# Editing a minibinder against a GerMN domain protein

A methionine on a surface loop is the landmark of this site on the target, a GerMN domain-containing protein from Bacillota. Several side chains of a helical, 67-residue minibinder gather around it. All structures and binding changes here are computed predictions, not measurements.

Target sequence: MITGKTSKPKAKPAAESEGQAAVSGQVYQDSQEVVADSKVQVETQSKVDVVLYFADQGGDLLVPEKREITMVPGLARATVEELINGPKDKTLARTVPEGTKLRDINIEKGLCRVDFSRELKDNHWGGSSGELLTVYSIVDTLTQFPTVKEVEILIEGQKIDSLAGHMDLSVPVTRNNQVIKSIK

Starting binder: QSREMRALMRRFERYLELEKELKAEPEGKEAYRIVIAALADPNPSEETLEEMREALDILERVARRFQ

Predicted structure:
């Protein structure tokens, strides 16, 4: 006659070094386990399109690249992560230095504060064109979302005066369509 | 709150296959953009969630025109 209630957590006696040599039996050893697999709730696999802005091969302008990303709350974070990962189109060049990490991102009353690791500045290749394309790659990518009117770039949680000495980053930056390559 | 955002996302998923059709209508295009903007927000306010809900009502109305 067996069994009682099995809703109680089983206690496992801790016996340390013993070889279980003899087997017999059957009754109830019970490792009862909760069936986690039947509880796996499918995450959505739905994708949405966002636009990323990377440098053209000449390094003069930004070129839009459409990217499918998994629909998740807080798309702005996922979008910047894809921007950091770089272009998939071989004719485009990255705008964010390798090794850069996204530390945090928030949107409040039209202002997006995006916080990067120090590599954004420390690994930057410099130059006025390079700084401009990096900054507007980030800003034009984030301002595609209507709730983002302007962007403040932080490094290690702190405001910065510039990335490479050419642009004033101590104030929020707005979208610049003049640097986007267009057929117009 | 995140429970409400997840519910609104589930409503929106039904219309992803209709993106092109919805965006061909000006009202649908704007509503689609509002939903995406709300999804972009890492910490949406109650006002943002209300705007998303209203935009989804519009998308559903526009989608019925394709039935």
């Amino acid at each position: 006659m067996i069994t009682g209630k099995t809703s109680k957590p089983k206690a496992k006696p801790a016996a340390e070094s013993e070889g279980q040599a003899a087997v017999s039996g059957q009754v109830y050893q019970d490792s009862q386990e909760v069936v986690a697999d039947s509880k796996v709730q499918v995450e959505t696999q739905s994708k949405v399109d966002v636009v990323l802005y990377f440098a053209d091969q000449g390094g003069d302008l930004l070129v839009p690249e459409k990217r499918e990303i998994t629909m998740v709350p807080g798309l702005a974070r996922a979008t910047v992560e894809e921007l950091i990962n770089g272009p998939k189109d071989k004719t485009l060049a990255r705008t964010v230095p390798e090794g850069t990490k996204l530390r945090d991102i928030n949107i409040e009353k039209g202002l997006c504060r995006v916080d990067f690791s120090r590599e954004l500045k420390d690994n930057h290749w410099g130059g006025s064109s390079g700084e401009l394309l990096t900054v507007y790659s980030i800003v034009d990518t984030l301002t595609q979302f209507p709730t983002v009117k302007e962007v403040e770039i932080l490094i290690e949680g702190q405001k910065i005066d510039s990335l490479a000495g050419h642009m004033d980053l101590s104030v929020p930056v707005t979208r610049n369509n003049q640097v986007i390559k267009s057929i117009k | 709150q995140s429970r409400e955002m997840r519910a609104l996302m589930r409503r929106f998923e039904r219309y992803l296959e209709l993106e092109k059709e919805l965006k061909a209508e000006p009202e649908g295009k704007e509503a689609y953009r509002i939903v995406i903007a709300a999804l972009a927000d890492p910490n949406p306010s109650e006002e943002t969630l209300e705007e998303m809900r209203e935009a989804l009502d519009i998308l559903e109305r526009v989608a019925r025109r394709f039935q």

That methionine is M71, and its loop runs on through V72, P73 and G74 into a helix beginning at L75 and A76. The binder's first helix lays M5, M9, F12, E13 and L16 along this loop. Its third helix reaches the target's F145, P146 and T147, and at L39 and A40 makes backbone hydrogen bonds to the target's G74, L75 and A76. Just beyond, binder P42 rests on a target strand at I105 and I107. Each mutant is made from the best design so far, called the parent, and compared with it.

1. E25D scores about level with the parent. This binder loop position has no lasting contact with the target as either glutamate or aspartate, so shortening the side chain while keeping its charge gives the interface little to respond to. The edit is not kept.

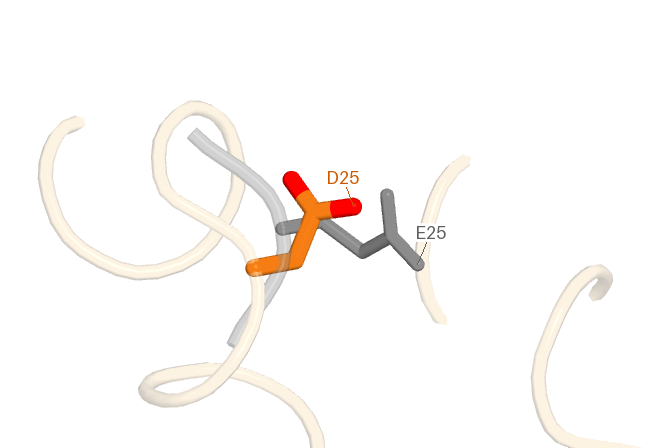
E25D, with the old side chain in gray and the new in orange; target residues, blue in close-ups, are too distant to appear here. These views use one predicted model apiece and draw its polar contacts as dashes; a bond that most other predictions lack is treated as absent in the text.

2. E13D, I36L and L39Y together are expected to hurt binding badly. In the parent, E13 lies against target S46 and M71, I36 against F145, and L39 against M71 and L75. The mutant cannot be placed on the target with confidence, so there are no new contacts to read. Any of these interface edits could be responsible, and none is carried forward.

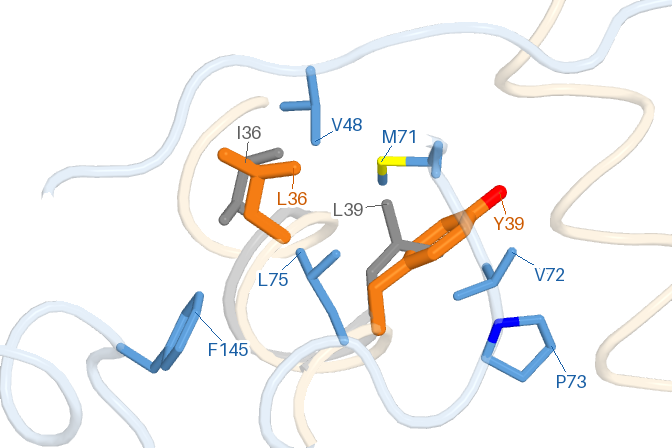
L39Y and I36L beside target V48, M71, V72, P73, L75 and F145.

3. With M5F, predicted affinity falls. The phenylalanine still meets target P73, as the methionine does, but elsewhere binder P42 loses its contact with target I105. A rigid ring may adapt to the proline less easily than a flexible methionine and so nudge the binder out of position. The parent keeps M5.

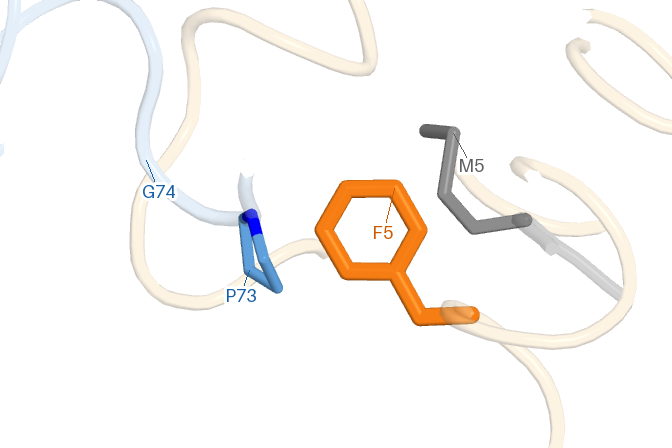
M5F next to target P73 and G74.

4. L39Y on its own scores far below the parent. The leucine fits against target M71 and L75 while its backbone bonds to G74 and L75; with tyrosine, no reliable binding arrangement emerges. Probably the long, polar-tipped ring does not fit where the two backbones come so close. The edit is dropped, and it would suffice to explain mutant 2, though that does not clear the other edits there.

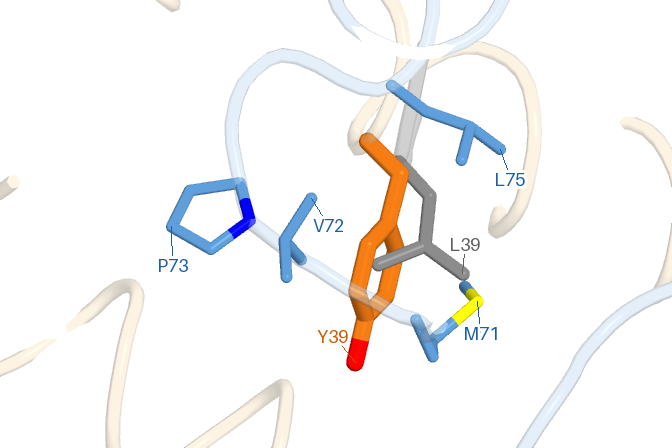
L39Y among target M71, V72, P73 and L75.

5. The mutant carrying F12D and L39M is expected to be a much weaker binder. Both original side chains touch target M71, and without them the binder's placement becomes uncertain. Aspartate would put a charge where an aromatic ring covers the target methionine, a plausible penalty, but its effect cannot be separated from that of L39M. Neither is kept.

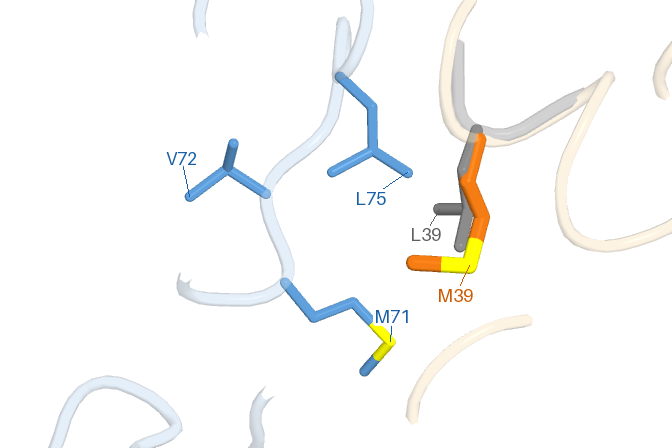
L39M, with the mutant laid onto the parent's pose, near target M71, V72 and L75.

6. Pairing L16Q with L39F makes predicted affinity fall steeply. Again both parent residues contact target M71, and again the modelled complex is too uncertain to interpret. Glutamine makes a hydrophobic contact polar, and phenylalanine may crowd position 39 much as tyrosine seems to. Either could account for the loss, and the parent stands.

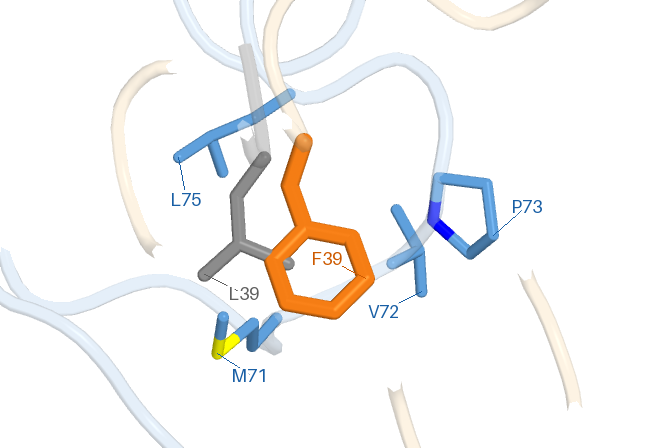
L39F with target M71, V72, P73 and L75 around it.

7. A40W, D41Y and P42W together leave predicted affinity essentially unchanged, although the binder shifts on the target. W40 keeps the alanine's backbone bond to target A76 and its contact with F145, and spreads over A76, T79, I107 and Q144. Where D41 only grazes target G74 and I107, Y41 makes a backbone bond to G74 and leans on I107 and T147. W42 gives up the proline's place on target I105 and I107 for P73 and G74, and the backbone of binder A37 gains a bond to target T147. The new contacts may simply offset what is lost, and the edits are not adopted.

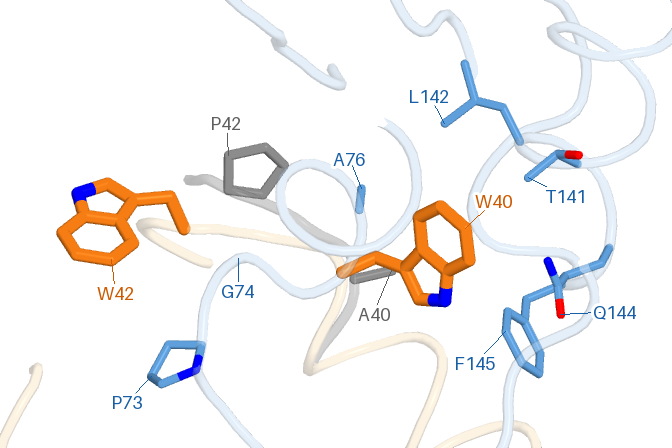
A40W and P42W amid target P73, G74, A76, T141, L142, Q144 and F145.

8. L16N with P42Q is expected to hurt. Binder position 16 exchanges its contact with target M71 for a hydrogen bond to the K47 backbone. Position 42 leaves target I105 and I107 to touch G74 and hydrogen-bond to R77. Binder D41 also settles against target I107, and binder E19 is no longer close to the like-charged target D49. My reading is that the new hydrogen bonds, which must compete with water, do not repay the lost hydrophobic packing. Both edits are discarded.

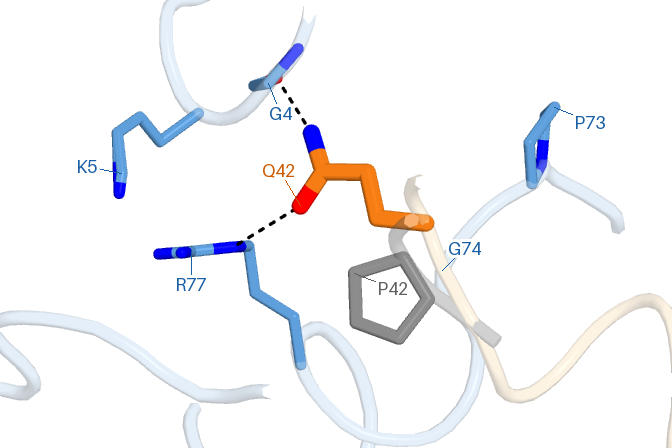
P42Q, with the parent laid onto the new pose, near target G4, K5, P73, G74 and R77.

9. L16R gives a large fall in predicted affinity. The leucine lies against target M71, whereas the arginine mutant finds no dependable position. All the replacements tried here are polar or charged and all accompany a loss, which suggests a preference for a hydrophobic side chain, although only this mutant isolates the position. L16 stays.

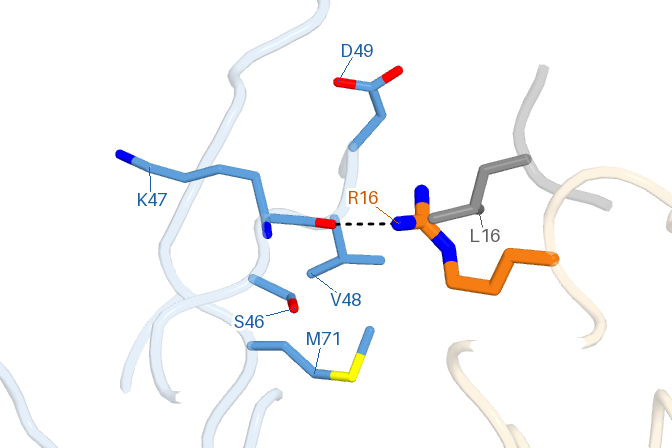
L16R alongside target S46, K47, V48, D49 and M71.

10. A40H scores far below the parent and is dropped. The alanine touches target F145 and bonds through its backbone to A76, while the histidine mutant yields no trustworthy complex. Size alone is a poor explanation, since tryptophan is tolerated in mutant 7, albeit with altered neighbours and a shifted pose. A polar ring may be ill suited to this largely hydrophobic spot.

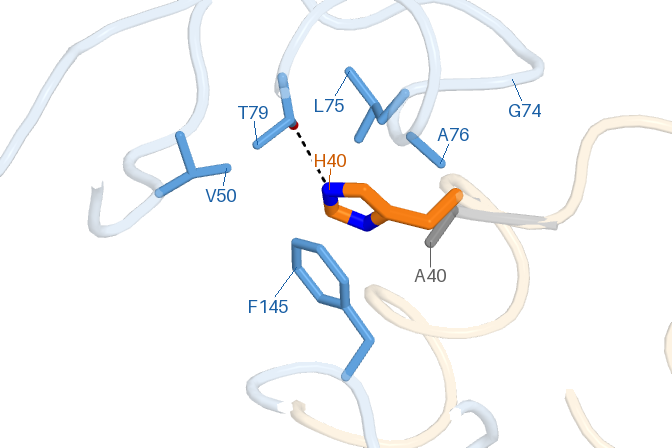
A40H among target V50, G74, L75, A76, T79 and F145.

11. R33E is expected to help. The arginine rests on target P146 and the glutamate only brushes it, so the contacts do not explain the gain. Reversing the charge could alter longer-range electrostatics or the binder's own helix, but that is conjecture. This mutant becomes the parent.

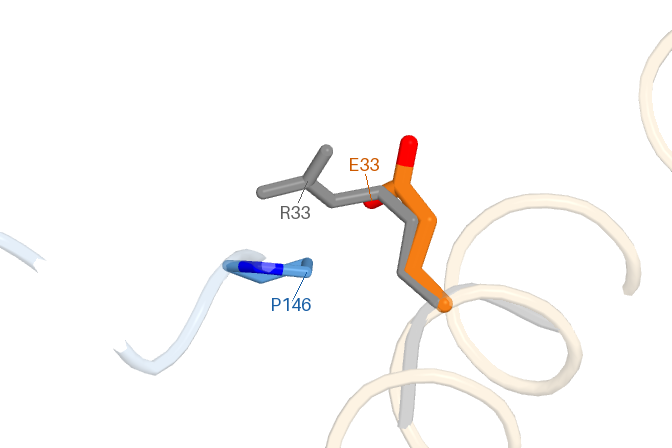
R33E near target P146, with the old binder laid onto the new pose.

12. With I34T and A37G, predicted affinity rises sharply. Binder position 34 has no steady contact before or after. At position 37, alanine's packing against target P146 and T147 gives way to a hydrogen bond from the glycine backbone to T147. Binder A40 also gains contact with target A76, and binder D41 with target I107. Losing the methyl group plausibly lets the helix settle closer, despite glycine's usual cost to helix stability, but I34T may contribute too. Both edits are carried forward.

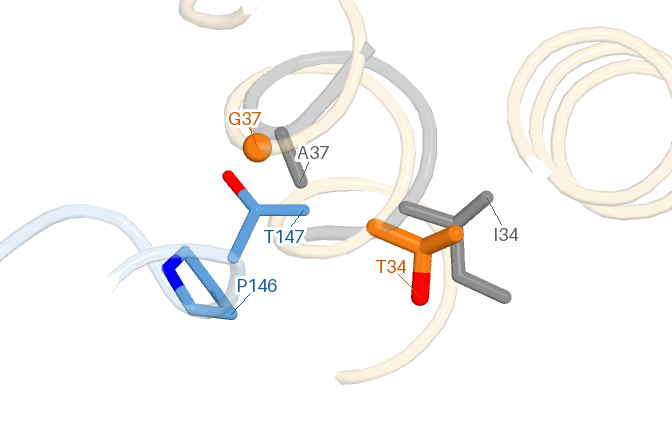
A37G and I34T with target P146 and T147.

13. The mutant combining E19K, Y32W and T48L is expected to be a stronger binder. Binder E19 sits near target D49, acid beside acid, and lysine turns that repulsion into a salt bridge. Binder L48, on the fourth helix, reaches target T147, where the threonine has no steady contact. Position 32 stays off the interface, and the packing of binder A40 against target A76 is lost. The salt bridge and the leucine contact are both reasonable sources of the gain, though neither is tested alone. All three edits enter the parent.

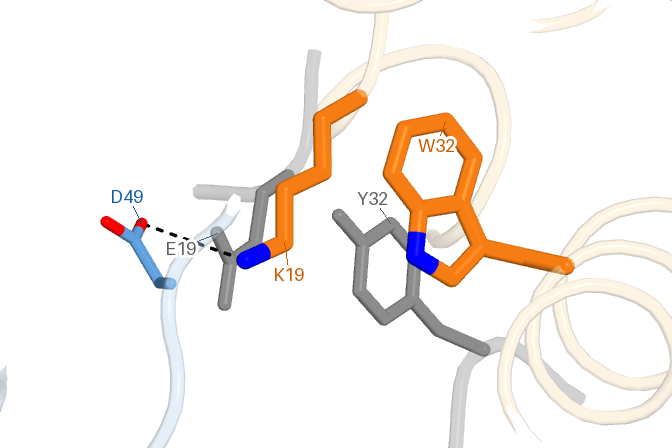
E19K and Y32W, shown with target D49.

14. R10F makes no appreciable difference to predicted affinity. Neither arginine nor phenylalanine holds a contact with the target. The pose shifts and binder E13 picks up a hydrogen bond to target T44, without evident benefit, so R10 is retained.

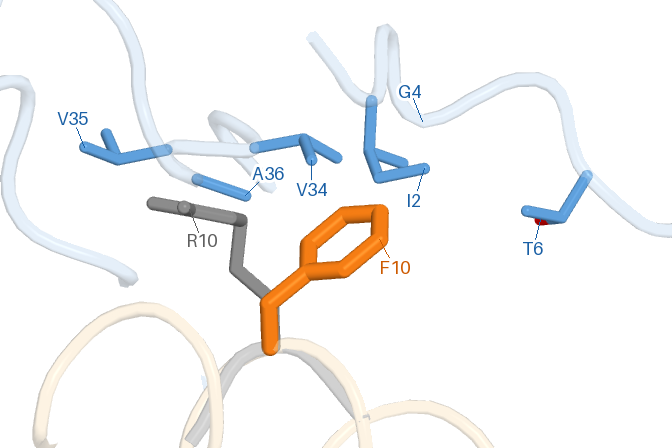
R10F, with the parent laid onto the new pose, and target I2, G4, T6, V34, V35 and A36.

15. A38Y together with P42R is expected to hurt a great deal. The tyrosine lies against target T147, which the alanine hardly reaches, and binder I36 gains a contact with target V48. But the arginine abandons the proline's seat on target I105 and I107 and ends up close to target R77. Lost packing and repulsion between positive charges seem the likeliest causes, though the tyrosine may share the blame. Neither edit is kept.

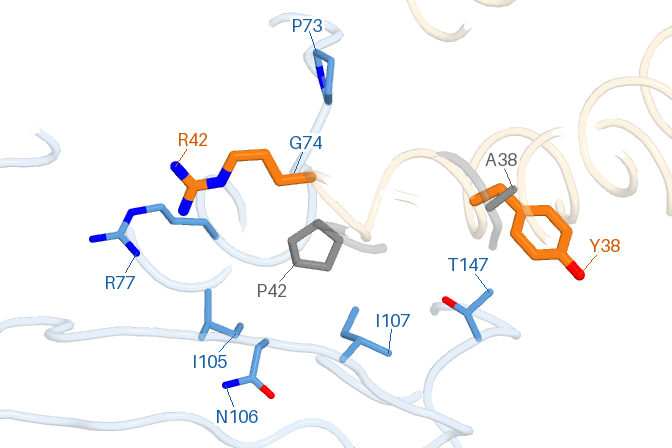
P42R and A38Y with target P73, G74, R77, I105, N106, I107 and T147.

16. R6Q scores about the same as the parent. The arginine only skims target P73, and the glutamine has no stable contact. Although the pose shifts, this side chain appears to contribute little, and the parent is unchanged.

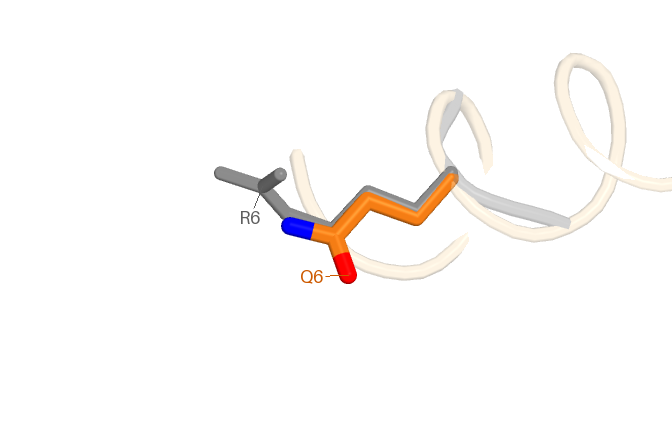
R6Q, with the parent laid onto the new pose and no target residue near enough to draw.

17. L39I is expected neither to help nor to hurt. Isoleucine reproduces the leucine's packing against target M71 and L75 and its backbone bonds to G74 and L75, while binder A40 regains its packing against target A76. Set beside the tyrosine, phenylalanine and methionine mutants, this suggests that a compact, branched aliphatic side chain suits the position. The parent keeps leucine.

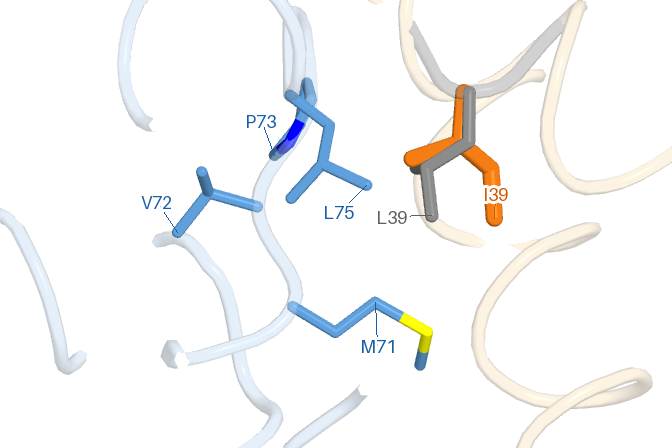
L39I against target M71, V72, P73 and L75.

18. With A40T, predicted affinity falls a long way. Locally little seems amiss: threonine keeps the alanine's backbone bonds to target L75 and A76 and its contact with F145, and adds packing against A76. However, binder P42 loses target I105, as in mutant 3. A polar, beta-branched side chain may sit awkwardly here and disturb the following loop, but the contacts do not explain so large a drop. The edit is not kept.

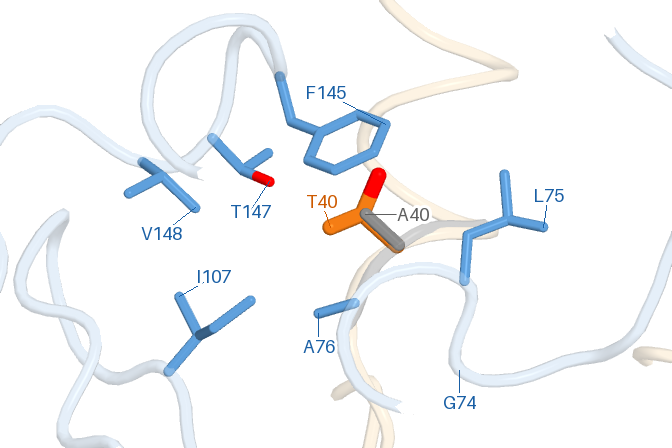
A40T surrounded by target G74, L75, A76, I107, F145, T147 and V148.

The best design overall is mutant 13, which carries E19K, Y32W, R33E, I34T, A37G and T48L. Its interface is predicted with confidence, and it is expected to be a much stronger binder than the starting design.

Final binder: QSREMRALMRRFERYLELKKELKAEPEGKEAWETVIGALADPNPSEELLEEMREALDILERVARRFQ

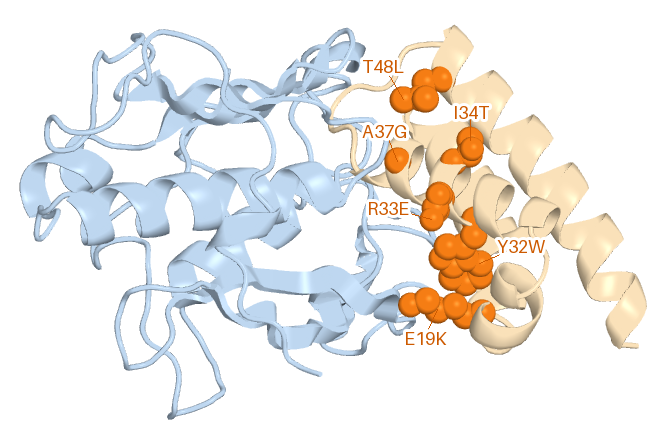
The whole final complex, with the target in pale blue, the binder in pale orange and the side chains that differ from the start as orange spheres.

The predictions favor a binder that covers the target's M71 to P73 loop with hydrophobic side chains, here M5, M9 and F12, and brings its backbone at positions 39 and 40 up to target G74, L75 and A76. Binder position 39 does best with leucine or isoleucine and position 40 with alanine, tryptophan being tolerated only as tested alongside other edits. Around this core, binder E13 hydrogen-bonds to target S46, I36 covers target F145, and P42 sits on target I105 and I107. Leucine remains the preferred residue at binder position 16, although it is not a steady contact in the final model.

At the edges, the predictions favor binder glycine 37 and leucine 48 against target T147, and lysine 19 opposite target D49, each seen only in combination with other edits. Glutamate at binder position 33 is expected to help on its own, for no clear structural reason. The things to avoid in the binder are tyrosine and probably other rings at 39, histidine or threonine at 40, phenylalanine at 5 and arginine at 16. Less certainly, the predictions also disfavor an acid against target M71 and a positive charge beside target R77.